# Substitutions in a nanobody against citrate lyase acyl carrier protein

The target is citrate lyase acyl carrier protein from Enterobacterales.

Target sequence: MAGTLESSDVMIRIGPSSEPGIRLELESLVKQQFGAAIEQVVRETLAKLGVERALVSVDDKGALECILRARVQAAALRAAEQTEIQWSAL

Starting nanobody, numbered sequentially along the chain: QVQLQESGGGLVQPGGSLRLSCAASGDTSNIMGMGWYRQAPGHQRELVAVKVIGIGTEYTESVKGRFTISRDNARKMVYLQMNSLKPEDTAVYYCNAILGLVDDGWVFLVDYWGQGTQVTVSS

This is the structural model for those sequences.
Amino acid sequence: MAGTLESSDVMIRIGPSSEPGIRLELESLVKQQFGAAIEQVVRETLAKLGVERALVSVDDKGALECILRARVQAAALRAAEQTEIQWSAL
Amino acid sequence: QVQLQESGGGLVQPGGSLRLSCAASGDTSNIMGMGWYRQAPGHQRELVAVKVIGIGTEYTESVKGRFTISRDNARKMVYLQMNSLKPEDTAVYYCNAILGLVDDGWVFLVDYWGQGTQVTVSS
């Protein structure tokens, strides 16, 4: 897997949860300063998509907020639409 | 496994234009987004433009109105049209693909990168 990131980006994993609610595990180079803001973006994005139960892992390397939001949304859409992704949807 | 191949870089005068191209090949079925980043010497790699499923298009502020990202679905291509180029646009430009992979019920995003193409804006 060639997923090595060398820029200010973020790694996101979303998985099934046996418990209600969003369980978020956050690692961030800027956690002390921006951890709450990062968590808010994640929770807001999932709430807007109607995701009420998930395990979420975020490994942030200082991503811009727009990138974080886009990637969280992409991961959640992939999880909900686990059939087919097409170029036309880009 | 996805492979990304950039082309279209070069030397250009201020005010000029270039069009970068990126071809995606291999297993492209999981691509959730594609875009362009750039890295100038002594700087971190930064976003230029990206298209992501469900969100559309985002640009970094310094290129809005001058750069346009577009795609060709039939050819699996992404383009960056760069107009009104300035010396501060000088950088290596990297094509990026964001893939949404599934393993054992988990979704995770993975980035693939091209080798980069040099853009130099100099009088």
């Amino acid at each position: 897997m060639a997923g090595t990131l060398e820029s200010s980006d973020v790694m996101i994993r979303i998985g099934p949860s046996s418990e209600p609610g969003i369980r978020l595990e956050l690692e961030s180079l800027v956690k002390q300063q921006f951890g709450a803001a990062i968590e808010q973006v994640v929770r807001e994005t999932l709430a807007k998509l109607g995701v009420e139960r998930a395990l979420v892992s975020v490994d942030d390397k200082g991503a811009l907020e727009c990138i974080l939001r886009a990637r969280v949304q992409a991961a959640a859409l992939r999880a909900a639409e686990q059939t087919e992704i097409q170029w036309s949807a880009l | 496994q996805v492979q990304l191949q950039e082309s279209g870089g070069g030397l250009v005068q201020p005010g000029g234009s270039l069009r970068l191209s990126c071809a995606a090949s291999g297993d492209t079925s999981n691509i959730m987004g594609m875009g362009w980043y750039r890295q100038a010497p002594g700087h971190q790699r930064e976003l230029v433009a990206v298209k992501v499923i469900g969100i559309g298009t985002e640009y970094t502020e310094s290129v809005k109105g001058r750069f346009t990202i577009s795609r060709d679905n039939a050819r699996k291509m992404v383009y960056l049209q760069m107009n009104s180029l300035k010396p501060e646009d000088t950088a290596v430009y990297y094509c990026n693909a964001i893939l949404g992979l599934v393993d054992d019920g988990w979704v995770f995003l993975v980035d693939y990168w091209g080798q980069g193409t040099q853009v130099t804006v100099s009088s």

All structures and effects on binding are computed estimates, untested by experiment.

## CDR3 and CDR1 along the target's helix

Step 1 makes L109R in the binder's CDR3. L109 rests on target R71 and A75 and forms a backbone hydrogen bond with target I12. The predicted binding outlook is strongly negative. The variant cannot be placed reliably on the target, possibly because a long, positive side chain is unwelcome beside R71. The starting design remains the template, the best design so far.

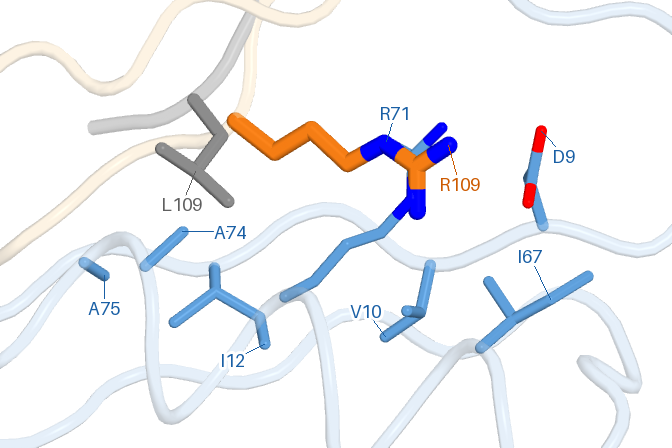
L109R laid onto the earlier pose, with the old side chain gray, the new one orange and target D9, V10, I12, I67, R71, A74 and A75 blue. Each close-up shows one of several predicted models, with close polar atoms joined by dashes; a bond that most other predictions lack is treated as absent in the text.

Step 2 pairs S29F with M32W in CDR1. S29 grazes target I85, while M32 lies against A74, R78 and I85. Predicted binding deteriorates sharply, and no dependable pose emerges. The aromatic rings may be too bulky here, though neither substitution is tested alone.

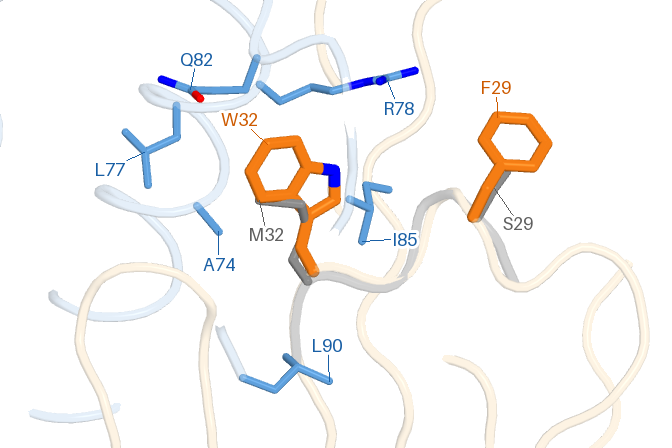
M32W and S29F with target A74, L77, R78, Q82, I85 and L90.

Step 3 combines F108Y and D111G in CDR3. F108 leans on target R13, and D111 forms a salt bridge with target R71. The pair is predicted to make the nanobody a far looser binder than the template. Its placement is uncertain, but glycine cannot supply the salt bridge, a plausible cost.

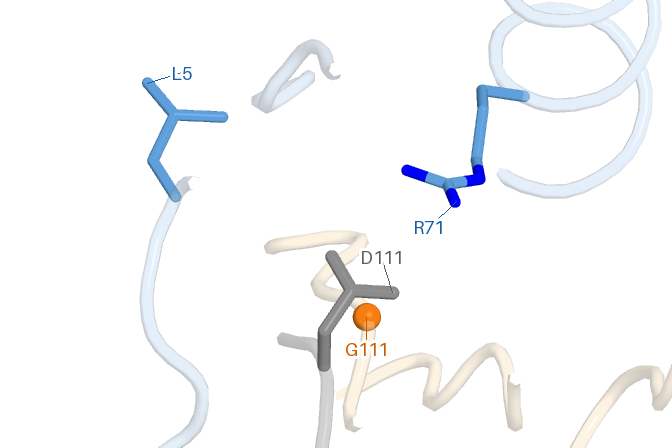
D111G with target L5 and R71.

Step 4 tries S29R, replacing the serine that skims target I85. The variant is expected to bind about as well as the template, which is retained. R29 settles against target E84, with no evident benefit from the opposite charges.

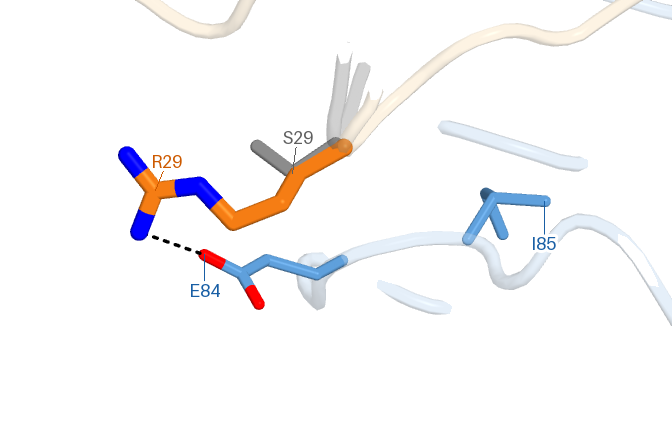
S29R with target E84 and I85.

Step 5 introduces L109E and V110E. L109 touches target I12, R71 and A75, whereas V110 has no lasting contact. Judged against the template, the pair confers improved predicted binding, and both are carried forward.

E109 stays against R71 and A75 and hydrogen-bonds to the A75 backbone, but the I12 bond is gone. E110 brushes target A2. The pose shifts: binder V50 meets target A70 and binder E58 forms a salt bridge with target R69, while binder G54 and I55 lose their contacts with Q73 and A70, respectively. Negative charge may suit this arginine-rich face, but neither glutamate can be credited separately.

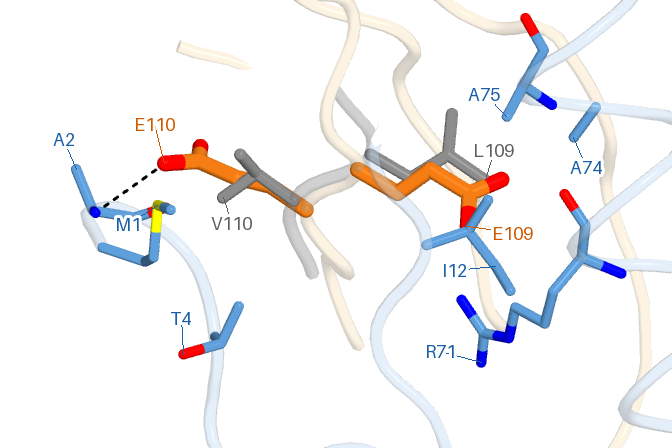
L109E and V110E with target M1, A2, T4, I12, R71, A74 and A75.

Step 6 makes G33A at a CDR1 position without a stable target contact. With it in place, modeled binding is stronger, and the variant becomes the template. A33 has no steady partner either, so contacts do not explain the gain. Alanine might restrain the backbone beside binder M32.

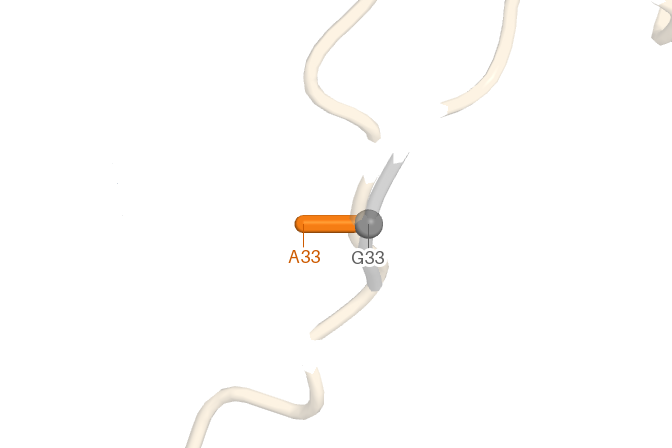
G33A, with no target residue near enough to draw.

## CDR2 and the base of CDR3

Step 7 joins G54A to I98M. G54 now has no steady target partner, and I98 sits against target R71. The predicted binding outlook is negative, so the template stands. A54 remains unengaged and M98 still meets R71, leaving the decline unexplained and attributable to either change or both.

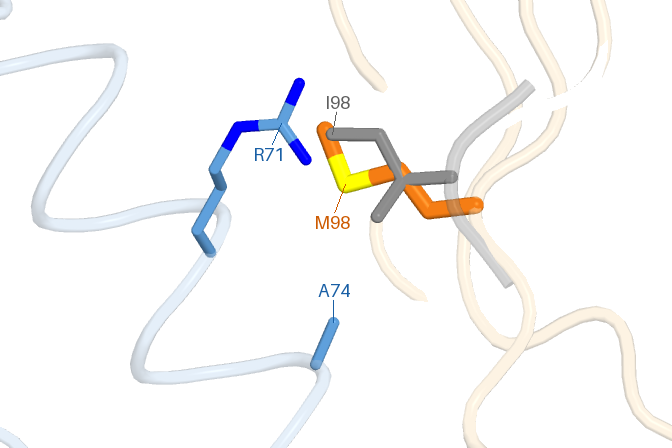
I98M with target R71 and A74.

Step 8 tests G54R with G100D. Of these glycines, only G100 engages the target, through a backbone hydrogen bond to R78. Computed binding deteriorates greatly.

R54 reaches target L77 and forms a salt bridge with E81. D100 keeps the R78 bond, presses on target A74 and R78, and bonds to the A75 backbone, while binder E109 loses its own bond there. Binder V52 also gains target A74. The cost of crowding a carboxylate against the helix may outweigh these additions, although R54 could contribute to the loss.

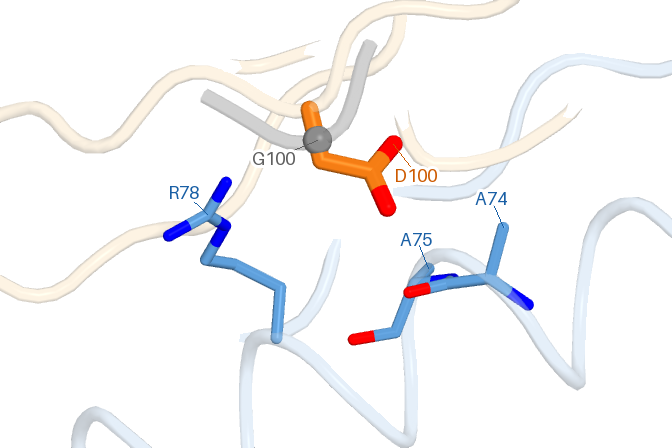
G100D with target A74, A75 and R78.

## The CDR1 methionine and the interface margins

Step 9 makes M32Q. In the current template, M32 nestles against target A74, L77 and R78. The substitution is expected to yield a looser binder and is dropped. Q32 keeps A74 and R78 but loses L77, suggesting that this patch prefers a flexible nonpolar chain to an amide of similar length.

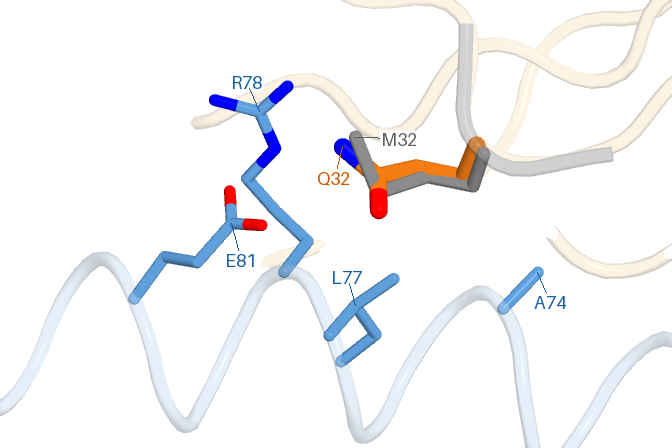
M32Q with target A74, L77, R78 and E81.

Step 10 couples M32Q with F108Y, replacing the same methionine and a phenylalanine that now only grazes target I12 and R13. The variant is predicted to bind less avidly than the template. Q32 again lacks L77, and Y108 stays peripheral, so M32Q could account for the loss.

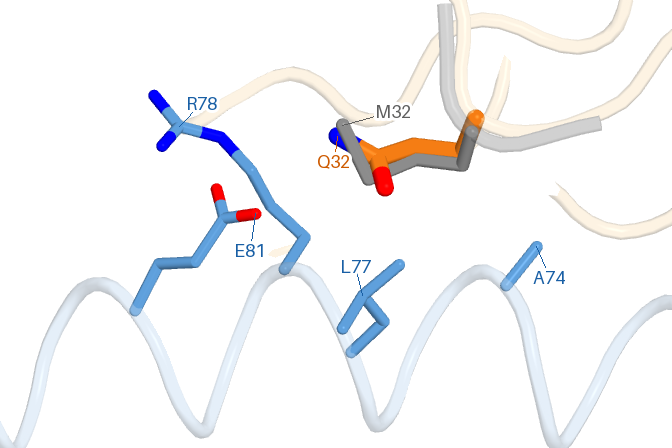
M32Q in the double variant, with target A74, L77, R78 and E81.

Step 11 isolates F108Y at that light contact with target I12 and R13. Judged against the template, it confers no appreciable change in predicted binding and is not adopted. Y108 skims the same residues, although binder N30 loses its hydrogen bond to target R78. The hydroxyl seems tolerated, which points toward D111G as the problem in step 3, albeit on an earlier template.

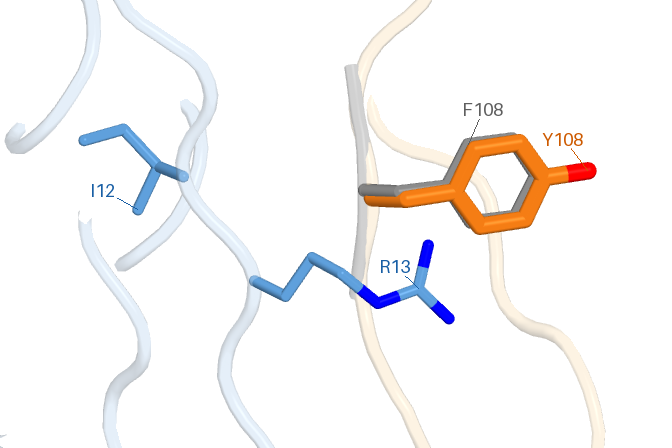
F108Y with target I12 and R13.

Step 12 places G54L at the unengaged CDR2 glycine. With leucine there, binding is expected to be about the same, and the template is unchanged. L54 finds no lasting partner, so its nonpolar surface presumably goes unused. Glycine does not appear essential here.

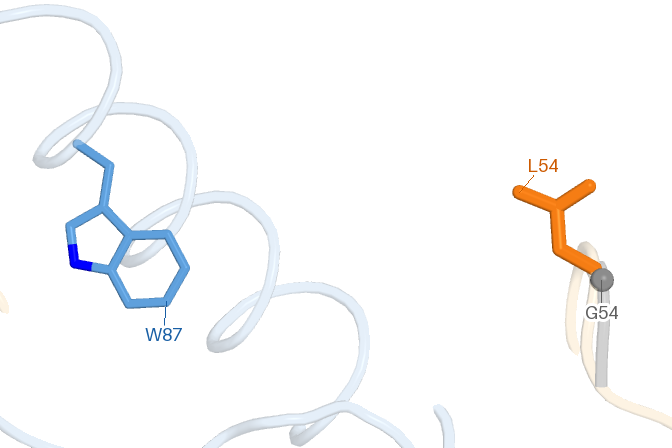
G54L with target W87.

## Nonpolar contacts of CDR3 and CDR2

Step 13 makes V102L and W106Y. V102 touches target R78 and Q82, while W106 spans target R13, I14, G15, P16 and L55. The computed binding outlook is negative. L102 keeps its partners, but Y106 no longer reaches P16 or L55, and binder N30 loses its bond to R78. The smaller ring probably covers this patch less well, though V102L may share responsibility.

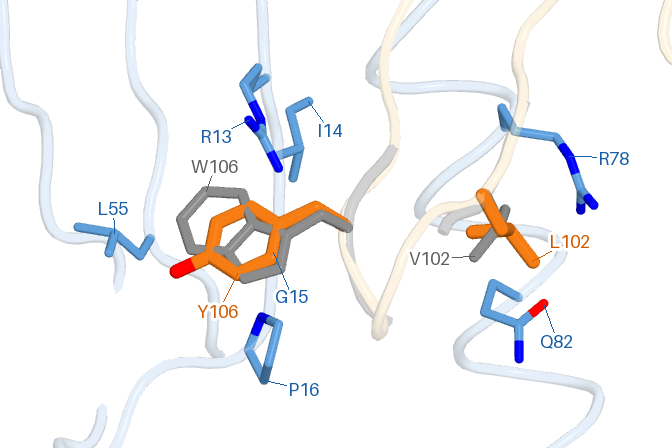
W106Y and V102L with target R13, I14, G15, P16, L55, R78 and Q82.

Step 14 combines I55G and V102F. I55 rests on target L49 and Q73, and V102 on R78 and Q82. Modeled binding deteriorates markedly.

G55 only brushes target Q73 and L77, and F102 retains just Q82. Elsewhere, binder M32 trades L77 for A75, V52 gains A74, and the G56 backbone bonds to Q73, while W106 loses P16 and E109 its A75 hydrogen bond. Removing bulk at one site and adding it at another may unsettle the fit.

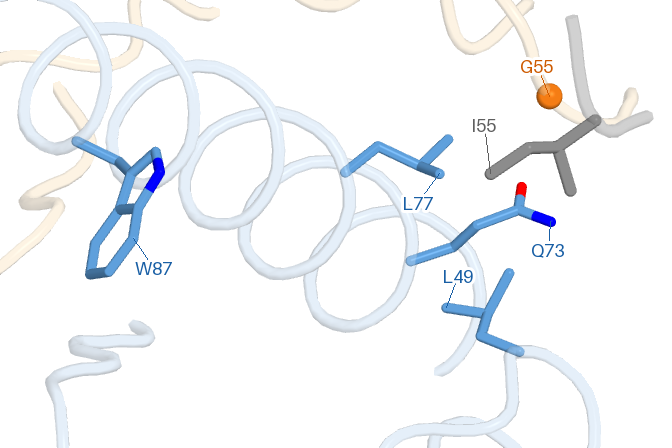
I55G with target L49, Q73, L77 and W87.

Step 15 pairs I55Y with G100D, changing the isoleucine on target L49 and Q73 and the glycine bonded to R78. The result is predicted to be a much looser binder than the template. Y55 keeps only Q73. D100 contacts target A74 and R78 and bonds to the A75 backbone but loses the R78 bond, while binder E109 gains target I12. Both G100D variants fare very poorly, suggesting little room for aspartate, though neither isolates it.

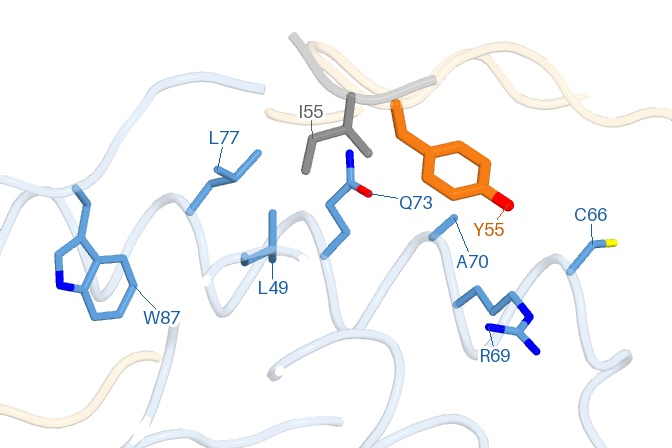
I55Y with target L49, C66, R69, A70, Q73, L77 and W87.

Step 16 tests I98M with E109L. Both old residues touch target R71, and E109 also contacts A75 and bonds to its backbone. The variant is expected to bind about as well as the template, which stays.

M98 keeps R71, and L109 lies against R71, A74 and A75 without the hydrogen bond. Binder N30 loses its bond to target R78. Nonpolar contact may compensate at position 109, so glutamate does not seem indispensable.

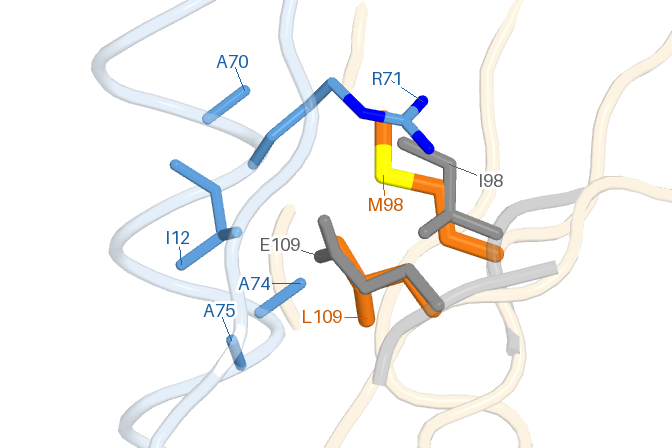
E109L and I98M with target I12, A70, R71, A74 and A75.

## The whole interface

The best design comes from step 6 and carries G33A, L109E and V110E. Its predicted binding is far better than that of the starting nanobody, with moderate confidence in the modeled interface.

Final sequence: QVQLQESGGGLVQPGGSLRLSCAASGDTSNIMAMGWYRQAPGHQRELVAVKVIGIGTEYTESVKGRFTISRDNARKMVYLQMNSLKPEDTAVYYCNAILGLVDDGWVFEEDYWGQGTQVTVSS

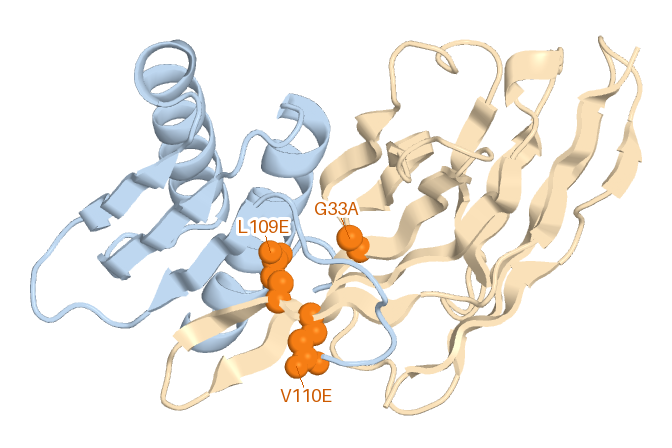
The final complex, with the target pale blue, the binder pale orange and the G33A, L109E and V110E side chains as orange spheres.

The predictions favor a binder that meets the target's arginine-rich helix with acidic and moderately sized nonpolar side chains. Binder D111 and E58 pair with target R71 and R69, while binder M32, I55, I98 and V102 supply close packing. Along the target's strand, the predictions favor the broad ring of binder W106, beside the backbone bond from V107 to target I14. Alanine is preferred to glycine at binder position 33, and position 109 appears to accept glutamate or leucine when E110 is present.

The models disfavor arginine at 109 and glutamine at 32. Paired substitutions also caution, less directly, against removing D111, shrinking W106, placing aspartate at 100, enlarging M32 or V102, and exchanging I55 for glycine or tyrosine. The changes tried at 29, 54 and 108 bring no predicted gain.